# Nanobody substitutions against the domain amino terminal to an FKBP-type peptidyl-prolyl isomerase

Target, from Pasteurellaceae: MKKLMKPIFVCLTLAVLTACSSKSSWTRLNDSEVDQKSYAIAYGATAQTYADRVNESYDIDSFMNGVDDWYNKKVNLPVEQIRAMILNRLMDHNIYAYYSGVLYAADLQGNFNHLDPSCWDLVQTPSMTQGIHDAMLDIQKNKVRGDEYIKNGVEQILHLCVKTMVEDEHKQEVNSKAKGKKSAKAAQKQKSAK

Starting nanobody, numbered sequentially along the chain: QVQLQESGGGLVQPGGSLRLSCAASGFTFLIPEMRWYRQAPGEEREFVAFIIVGSDRTNYADSVKGRFTISRDNGKNTLYLQMNSLKPEDTAVYFCVAKPFMGPSSWGQGTQVTVSS

In silico complex, binder last:
């Protein structure tokens, strides 16, 4: 139900409430609900991407709406079309921030595939969103964290992802050996028929 | 940004050994993968070895297997390449490469290894 899913969205009956709904589409978790590894890698990746960008200033609410919409599969435009749109500097500041958030969320997700396609299944997107948000705020305050909570969470997810990589590589070796045996049998059969 | 500085290159006789080091500085805690590449004069850069953080998972080019060993000291943010049984064809500039989780790979400036009698 639209009304049940977005009760604040009923604010659209007023122009001020439309601006209100554009302020936040994601929900901050209680500390006990945060998945540390998901939060930490999102925080670290965001700092790795944006900490050197001292002159870039995004409207963080618009940026985070883009991140949240991507992870909730609400973005229907292809990523490559969005990338082309961002190159056009005539775009409104808030819309630019929104689509920058979409592209960043997509790139972050895609970088898990560089390690192993199954690594994305190890994270929880609500905790990722919160980590991205907190990193963007901390970057603006020039106070990027590198404490033990962040370091341990990053280590945890990378360790789990490497474990998945080893398991998938082993499956591929078994399949390749089976295919090799089939090919050798076929070649011997052809020789025998001659 | 991650900054990389190689050291340990030099002139060595065939059959000799060298140990290359690569010191990483800057934003270093989210680098899942590090590599060595090399480039001989007039040739394209070629892969030598990689290591994955957290597992000692490594891989080597066929031309160096059994002679070279890649390793990493996470406490010192340092990558190593131990090169044994060196041959004249190992002569090249050796590059350290960091693949951060986000963004493009970072390359060191390279260190020269010359294997000559």
């Amino acid at each position: 139900m639209k009304k049940l899913m977005k009760p604040i969205f009923v604010c659209l009956t007023l122009a001020v409430l439309t601006a209100c709904s554009s302020k936040s589409s994601w929900t901050r978790l209680n500390d006990s609900e945060v998945d540390q590894k998901s939060y930490a890698i999102a925080y670290g990746a965001t700092a790795q991407t944006y900490a050197d960008r001292v002159n870039e200033s995004y409207d963080i609410d618009s940026f985070m709406n883009g991140v949240d919409d991507w992870y909730n599969k609400k973005v229907n435009l292809p990523v490559e079309q969005i990338r082309a749109m961002i190159l056009n500097r005539l775009m409104d500041h808030n819309i630019y921030a929104y689509y920058s958030g979409v592209l960043y969320a997509a790139d972050l997700q895609g970088n898990f595939n560089h390690l192993d396609p199954s690594c994305w299944d190890l994270v929880q997107t609500p905790s990722m969103t919160q980590g991205i948000h907190d990193a963007m705020l901390d970057i603006q305050k020039n106070k990027v964290r590198g404490d033990e909570y962040i370091k341990n969470g990053v280590e945890q997810i990378l360790h789990l992802c490497v474990k998945t990589m080893v398991e998938d590589e082993h499956k591929q070796e078994v399949n390749s050996k089976a295919k090799g045996k089939k090919s050798a049998k076929a070649a011997q059969k052809q020789k025998s028929a001659k | 940004q991650v900054q990389l500085q190689e050291s340990g290159g030099g002139l060595v006789q065939p059959g000799g050994s060298l140990r290359l080091s690569c010191a990483a500085s800057g934003f270093t805690f989210l680098i899942p993968e590090m590599r060595w590449y090399r480039q001989a004069p007039g040739e394209e850069r070629e892969f030598v070895a990689f290591i994955i953080v957290g597992s000692d998972r490594t891989n080597y080019a066929d031309s160096v297997k059994g002679r070279f060993t890649i390793s990493r000291d996470n406490g010192k943010n340092t990558l190593y390449l131990q090169m044994n049984s060196l041959k004249p064809e190992d002569t090249a500039v050796y590059f350290c490469v960091a693949k951060p989780f986000m963004g493009p790979s970072s390359w060191g400036q390279g260190t020269q290894v010359t294997v000559s009698s």

Nothing here is measured in a lab: every structure is computed, and each effect is judged from a model's prediction.

## The CDR1 and CDR3 loops

Problem: The starting nanobody is the first working design. How does it respond to Phe27Leu + Pro100Ile, in CDR1 and CDR3?

Solution: The pair is predicted to destabilize the complex greatly. Phe27 originally rests on target Ala47 and Gln48, while Pro100 only grazes Gln48. The variant has no reliable pose, so contacts cannot show which substitution is responsible.

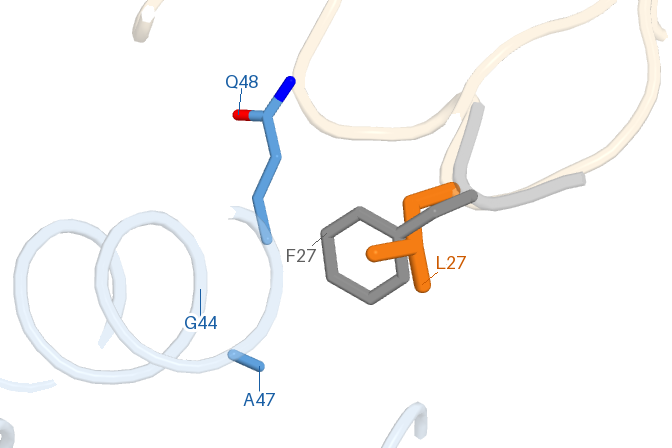
Phe27Leu near target Gly44, Ala47 and Gln48, with the old side chain gray, the new one orange and target residues blue. Throughout, dashed lines are the polar contacts of just the one model drawn; the text follows the consensus of the predictions, so the two can differ.

Problem: What does Phe29Tyr + Glu33Tyr do in CDR1?

Solution: This variant comes out ahead in the prediction and becomes the working design. Tyr29 keeps phenylalanine's contacts with target Gly44, Ile150 and Val154 and adds Lys151. Glu33 has no steady partner, whereas Tyr33 lies against target Val166 and Glu169. The pose shifts, and binder Leu30 gains target Val154. Wider aromatic coverage may outweigh the backbone hydrogen bonds lost at target Gln48, though neither substitution is isolated.

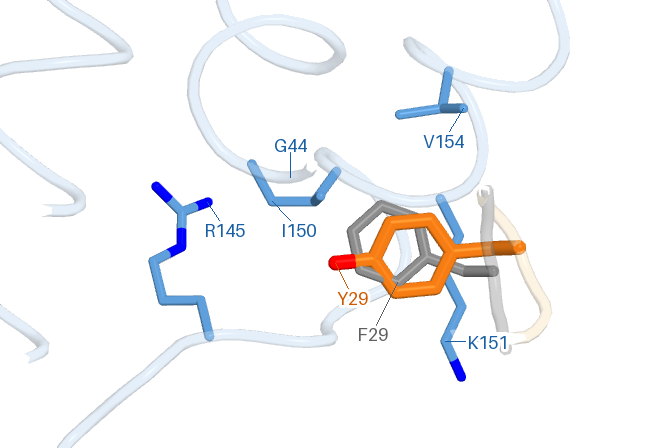
Phe29Tyr near target Gly44, Ile150, Lys151 and Val154, with the old binder laid onto the new pose.

Problem: How does Tyr29Trp + Tyr33Arg fare at the same positions?

Solution: By the model, it is less likely to bind. Trp29 touches the same target residues as tyrosine, so its bulk brings no new partner. In a shifted pose, Arg33 leaves target Val166 and Glu169 and only brushes Leu115 and Met165. Either change could contribute.

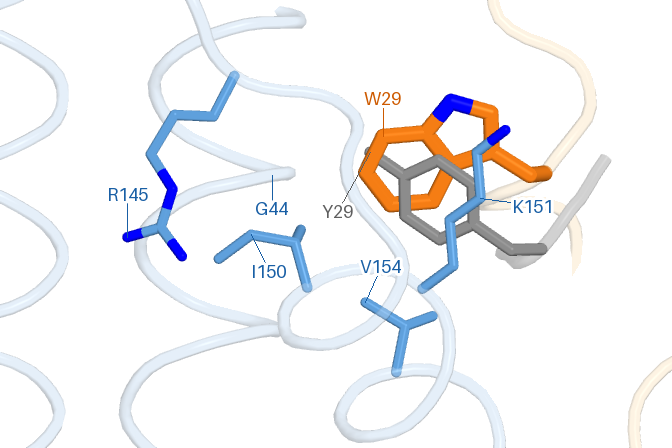
Tyr29Trp beside target Gly44, Ile150, Lys151 and Val154.

Problem: What follows from Leu30Val + Tyr33Gln in CDR1?

Solution: The variant falls behind in the prediction. Leu30 spans target Gly44, Gln48 and Val154; the shorter valine trades Gln48 for Ile41. Gln33 finds no steady partner to replace tyrosine's, and binder Met102 loses its backbone hydrogen bond to target Gln48. Thinner packing at both positions is a plausible cause.

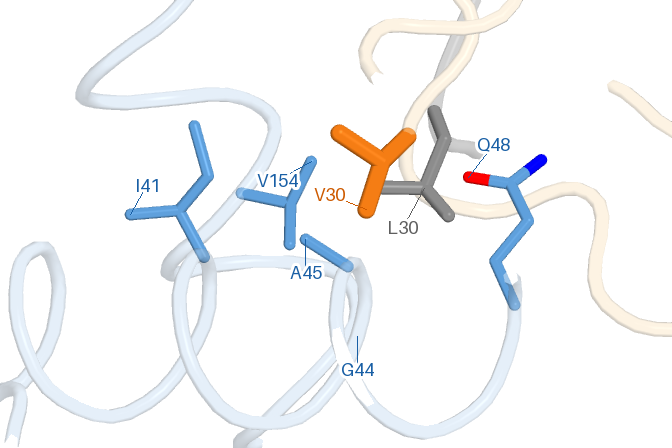
Leu30Val among target Ile41, Gly44, Gln48 and Val154.

Problem: What is the effect of Ser105Glu in CDR3?

Solution: It is predicted to destabilize the complex. Neither serine nor glutamate contacts the target steadily. The pose moves, but the contacts do not explain the loss.

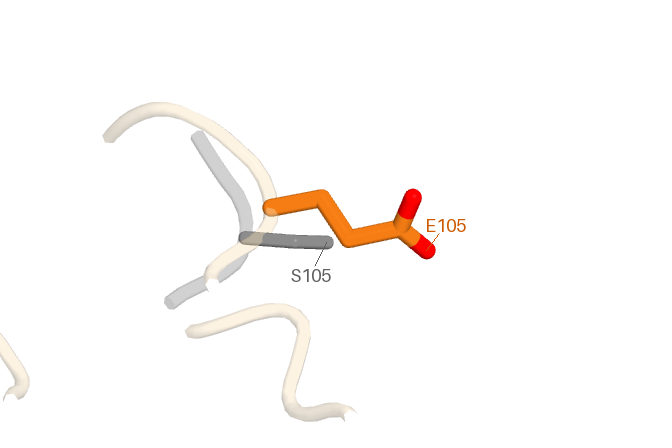
Ser105Glu, with no target residue close enough to draw.

Problem: How does Leu30Gly in CDR1 compare with the working design?

Solution: The model finds it far less likely to bind and gives no dependable pose. Glycine removes the side chain that lies across target Gly44, Gln48 and Val154, probably leaving a gap and loosening the loop.

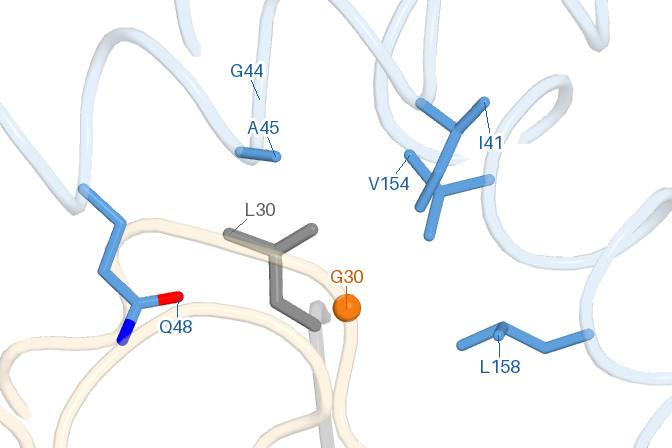
Leu30Gly near target Gly44, Gln48 and Val154, with the variant laid onto the earlier design's pose.

Problem: What happens with Phe27Arg + Tyr29Leu in CDR1?

Solution: The prediction puts this pair far behind. Arg27 gives up target Ala47 but forms a salt bridge with Asp52 and a hydrogen bond to the Gln48 backbone. Leu29 merely grazes target Val154, abandoning the rest of tyrosine's patch, and the pose shifts. The new polar contacts apparently cannot replace the packing of the two rings.

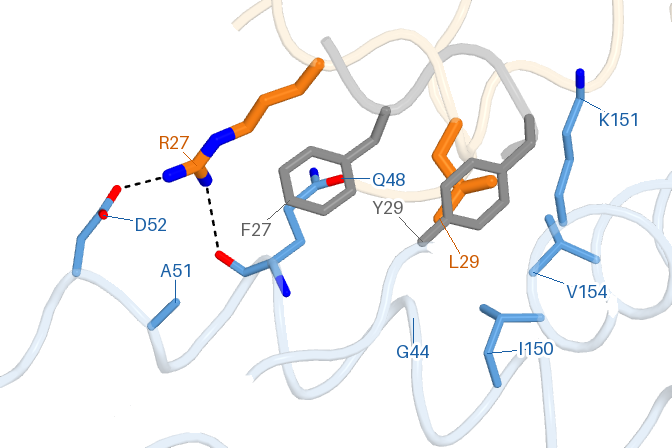
Phe27Arg + Tyr29Leu near target Gln48, Asp52, Ile150 and Val154.

Problem: What does Tyr33Arg do on its own?

Solution: The predicted stability is about unchanged, and Tyr33 stays. Arginine exchanges tyrosine's contacts for packing on target Met165 and a salt bridge with Glu169, seemingly an even trade. This points to Trp29, alone or in combination, as the liability in Tyr29Trp + Tyr33Arg.

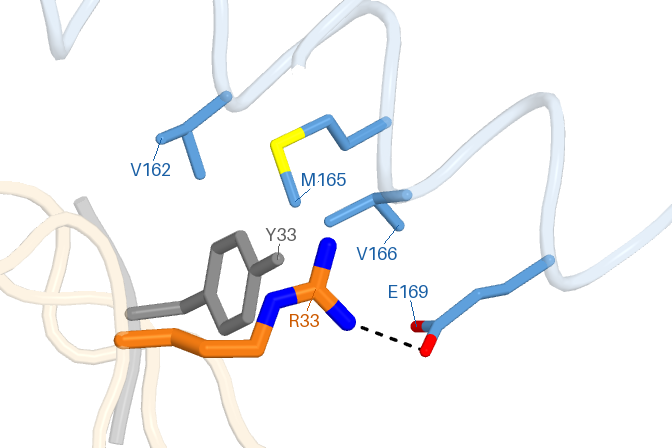
Tyr33Arg near target Met165, Val166 and Glu169.

Problem: And Leu30Val on its own?

Solution: A large destabilization is predicted. Valine again swaps target Gln48 for Ile41, the pose shifts, and binder Tyr29 loses target Lys151 and Val154. A short side chain branched near the backbone may seat CDR1 poorly. The contacts leave unclear why the loss is smaller alongside Tyr33Gln.

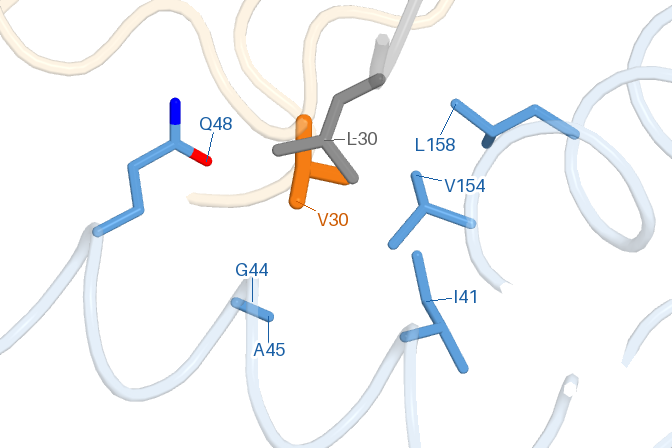
Leu30Val near target Ile41, Gly44, Gln48 and Val154.

Problem: How does Phe27Met + Pro100Thr, in CDR1 and CDR3, turn out?

Solution: It comes out behind in the prediction. Met27 retains target Ala47 and Gln48, and Thr100 turns proline's faint touch on Gln48 into a hydrogen bond. However, the pose moves, separating binder Tyr29 from target Gly44 and binder Tyr33 from target Val166. Those distant losses may outweigh the local gain.

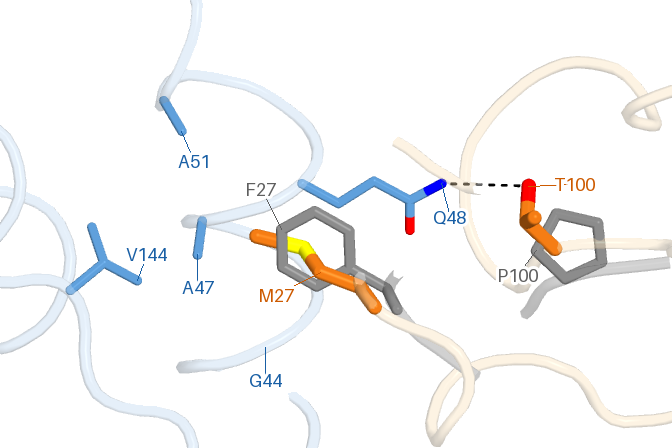
Phe27Met + Pro100Thr near target Ala47, Gln48 and Val144.

## CDR2 alongside CDR1

Problem: What does Gly54Asn do in CDR2?

Solution: By the model, binding is about as likely as before, and Gly54 stays. Asparagine settles against target His159, which glycine hardly reaches, but binder Tyr33 loses target Val166. The two effects may cancel.

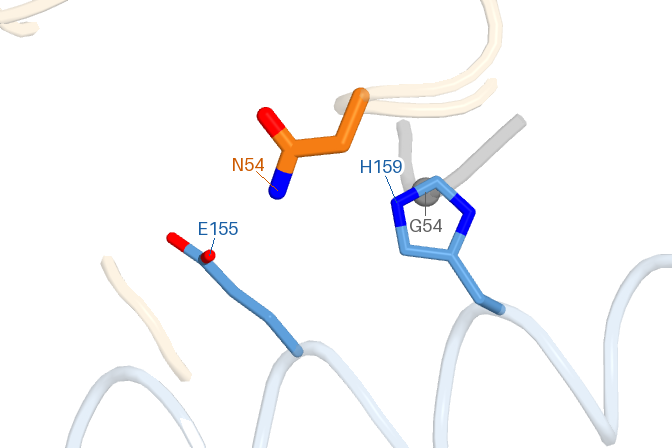
Gly54Asn beside target Glu155 and His159.

Problem: What comes of Ile31Phe + Phe50Leu, in CDR1 and CDR2?

Solution: Together they are predicted to destabilize the complex. Position 31 only skims target Leu158 with either side chain. Phe50 lies against target Val166 and His170, whereas leucine scarcely reaches Val166, and both CDR1 tyrosines lose contacts as the pose shifts. Losing the ring at 50 is the likelier cause, though it is not tested alone.

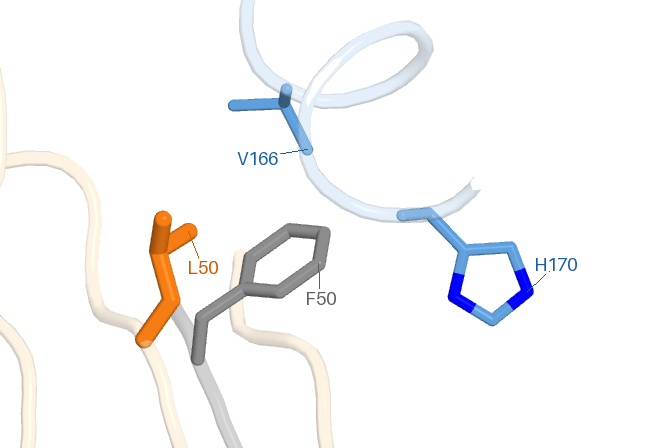
Phe50Leu near target Val166 and His170.

Problem: How does Phe27Met + Leu30Gly fare in CDR1?

Solution: It trails far behind in the prediction, with no trustworthy pose. Both replaced side chains normally rest on target Gln48. Leu30Gly causes a large predicted loss alone, so little can be learned about Met27.

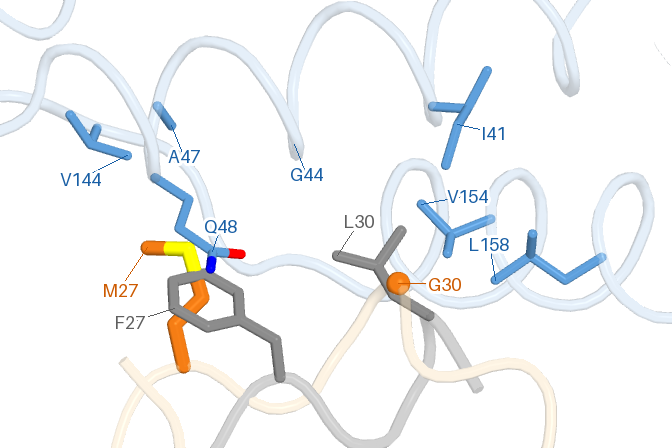
Phe27Met + Leu30Gly near target Gly44, Ala47, Gln48 and Val154.

Problem: What is the effect of Pro32Ile in CDR1?

Solution: It is predicted to stabilize the complex and joins the working design. Isoleucine keeps proline's contact with target Val162 and adds Leu158. Binder Phe101 also gains Leu158, although binder Met102 loses target Ala45. The longer nonpolar side chain probably fills out a hydrophobic cluster shared by CDR1 and CDR3.

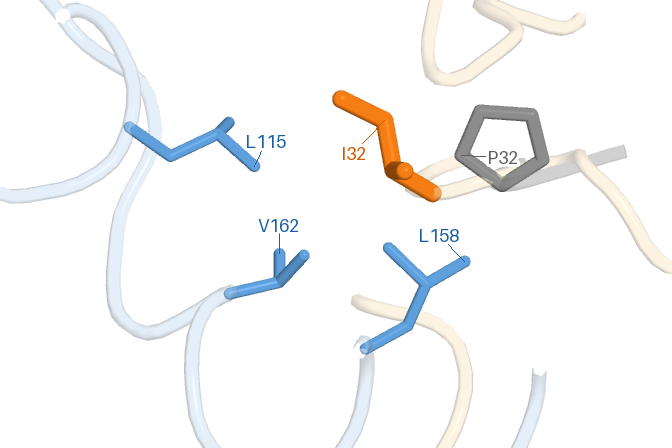
Pro32Ile near target Leu115, Leu158 and Val162.

Problem: What happens with Leu30Ile + Gly54Leu, in CDR1 and CDR2?

Solution: This variant is much less likely to bind, by the model. Leu54 gains target Glu155 and Leu158, but in the shifted pose Ile30 exchanges target Gln48 and Val154 for Ile41 and Ala45. Isoleucine branches near the backbone as valine does, which makes position 30 the main suspect without clearing Leu54.

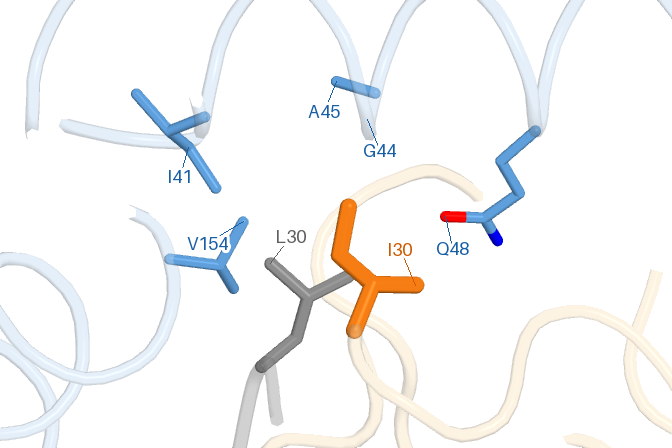
Leu30Ile among target Ile41, Gly44, Ala45, Gln48 and Val154.

Problem: What does Ile52Val do in CDR2?

Solution: The prediction comes out roughly level, and Ile52 stays. The shorter valine almost loses target Val162, while binder Asn59 gains a hydrogen bond to target His170, which may compensate.

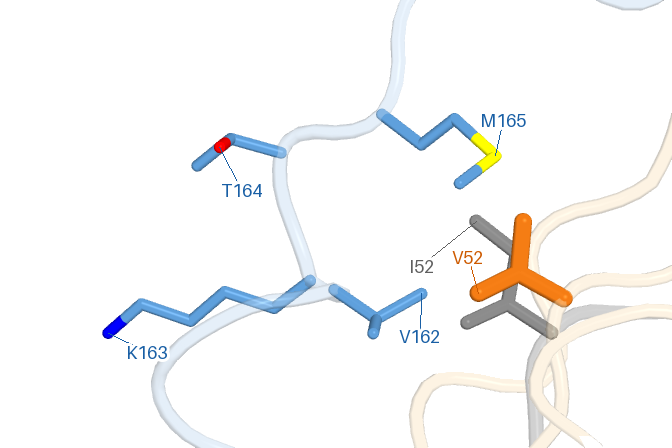
Ile52Val near target Val162, Lys163, Thr164 and Met165.

Problem: How does Gly54Tyr + Arg57Lys fare in CDR2?

Solution: The pair comes out ahead in the prediction and enters the working design. Where glycine hardly touches the target, Tyr54 covers Glu155, Leu158 and His159 and makes a backbone hydrogen bond with His159. Arg57 only brushes target Lys163 and Thr164, whereas Lys57 hydrogen-bonds to the Lys163 backbone. Binder Tyr33 also gains target Val162 and a hydrogen bond to the Val166 backbone. CDR2 appears better anchored, but the credit cannot be divided.

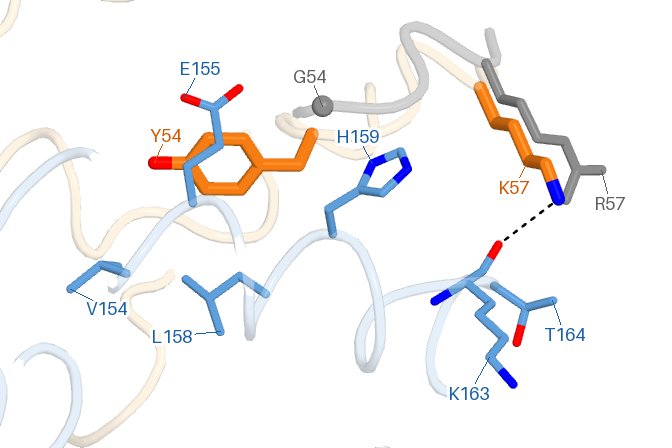
Gly54Tyr + Arg57Lys near target Glu155, Leu158, His159 and Lys163.

## The whole interface

The best design carries Phe29Tyr + Pro32Ile + Glu33Tyr + Gly54Tyr + Arg57Lys. It comes out far ahead of the start in the prediction, with a confidently modelled interface.

Final nanobody: QVQLQESGGGLVQPGGSLRLSCAASGFTYLIIYMRWYRQAPGEEREFVAFIIVYSDKTNYADSVKGRFTISRDNGKNTLYLQMNSLKPEDTAVYFCVAKPFMGPSSWGQGTQVTVSS

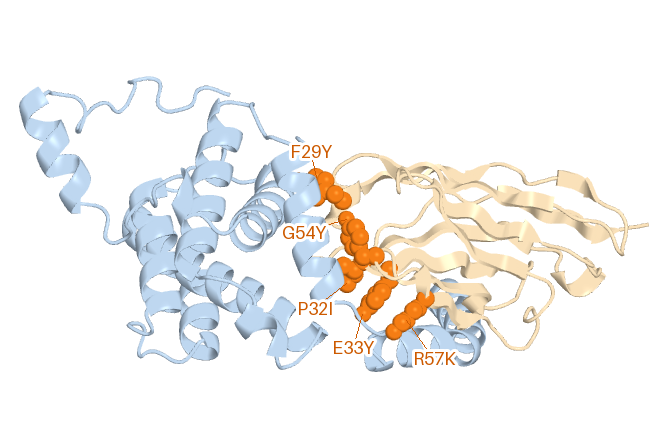
The final complex, with the target pale blue, the binder pale orange and side chains that differ from the start shown as orange spheres.

The predictions favor close, largely nonpolar packing on the target's helices. Binder position 30 is the clearest case, preferring leucine across target Gly44, Gln48 and Val154. Tyrosine suits position 29, against target Ile150, Lys151 and Val154, and isoleucine suits 32, against Leu158 and Val162. Phenylalanine is worth keeping at 27 and 50, although both are replaced only in pairs. Binder Phe101 and Met102 lie against the target helix bearing Leu108 and Asn111, but their importance is inferred from contacts alone.

Toward the target loop from Val162 to Val166, the predictions favor large side chains that can also hydrogen-bond: tyrosine or arginine at binder position 33, and Tyr54 together with Lys57. Beyond it, binder Arg35 and Glu46, never varied, form salt bridges with target Glu169 and Lys177.

The predictions disfavor glycine, valine and probably isoleucine at binder position 30, glutamate at 105, and the tested pairs that put leucine or tryptophan at 29. A new hydrogen bond or salt bridge is not expected to help when it comes with lost packing across CDR1.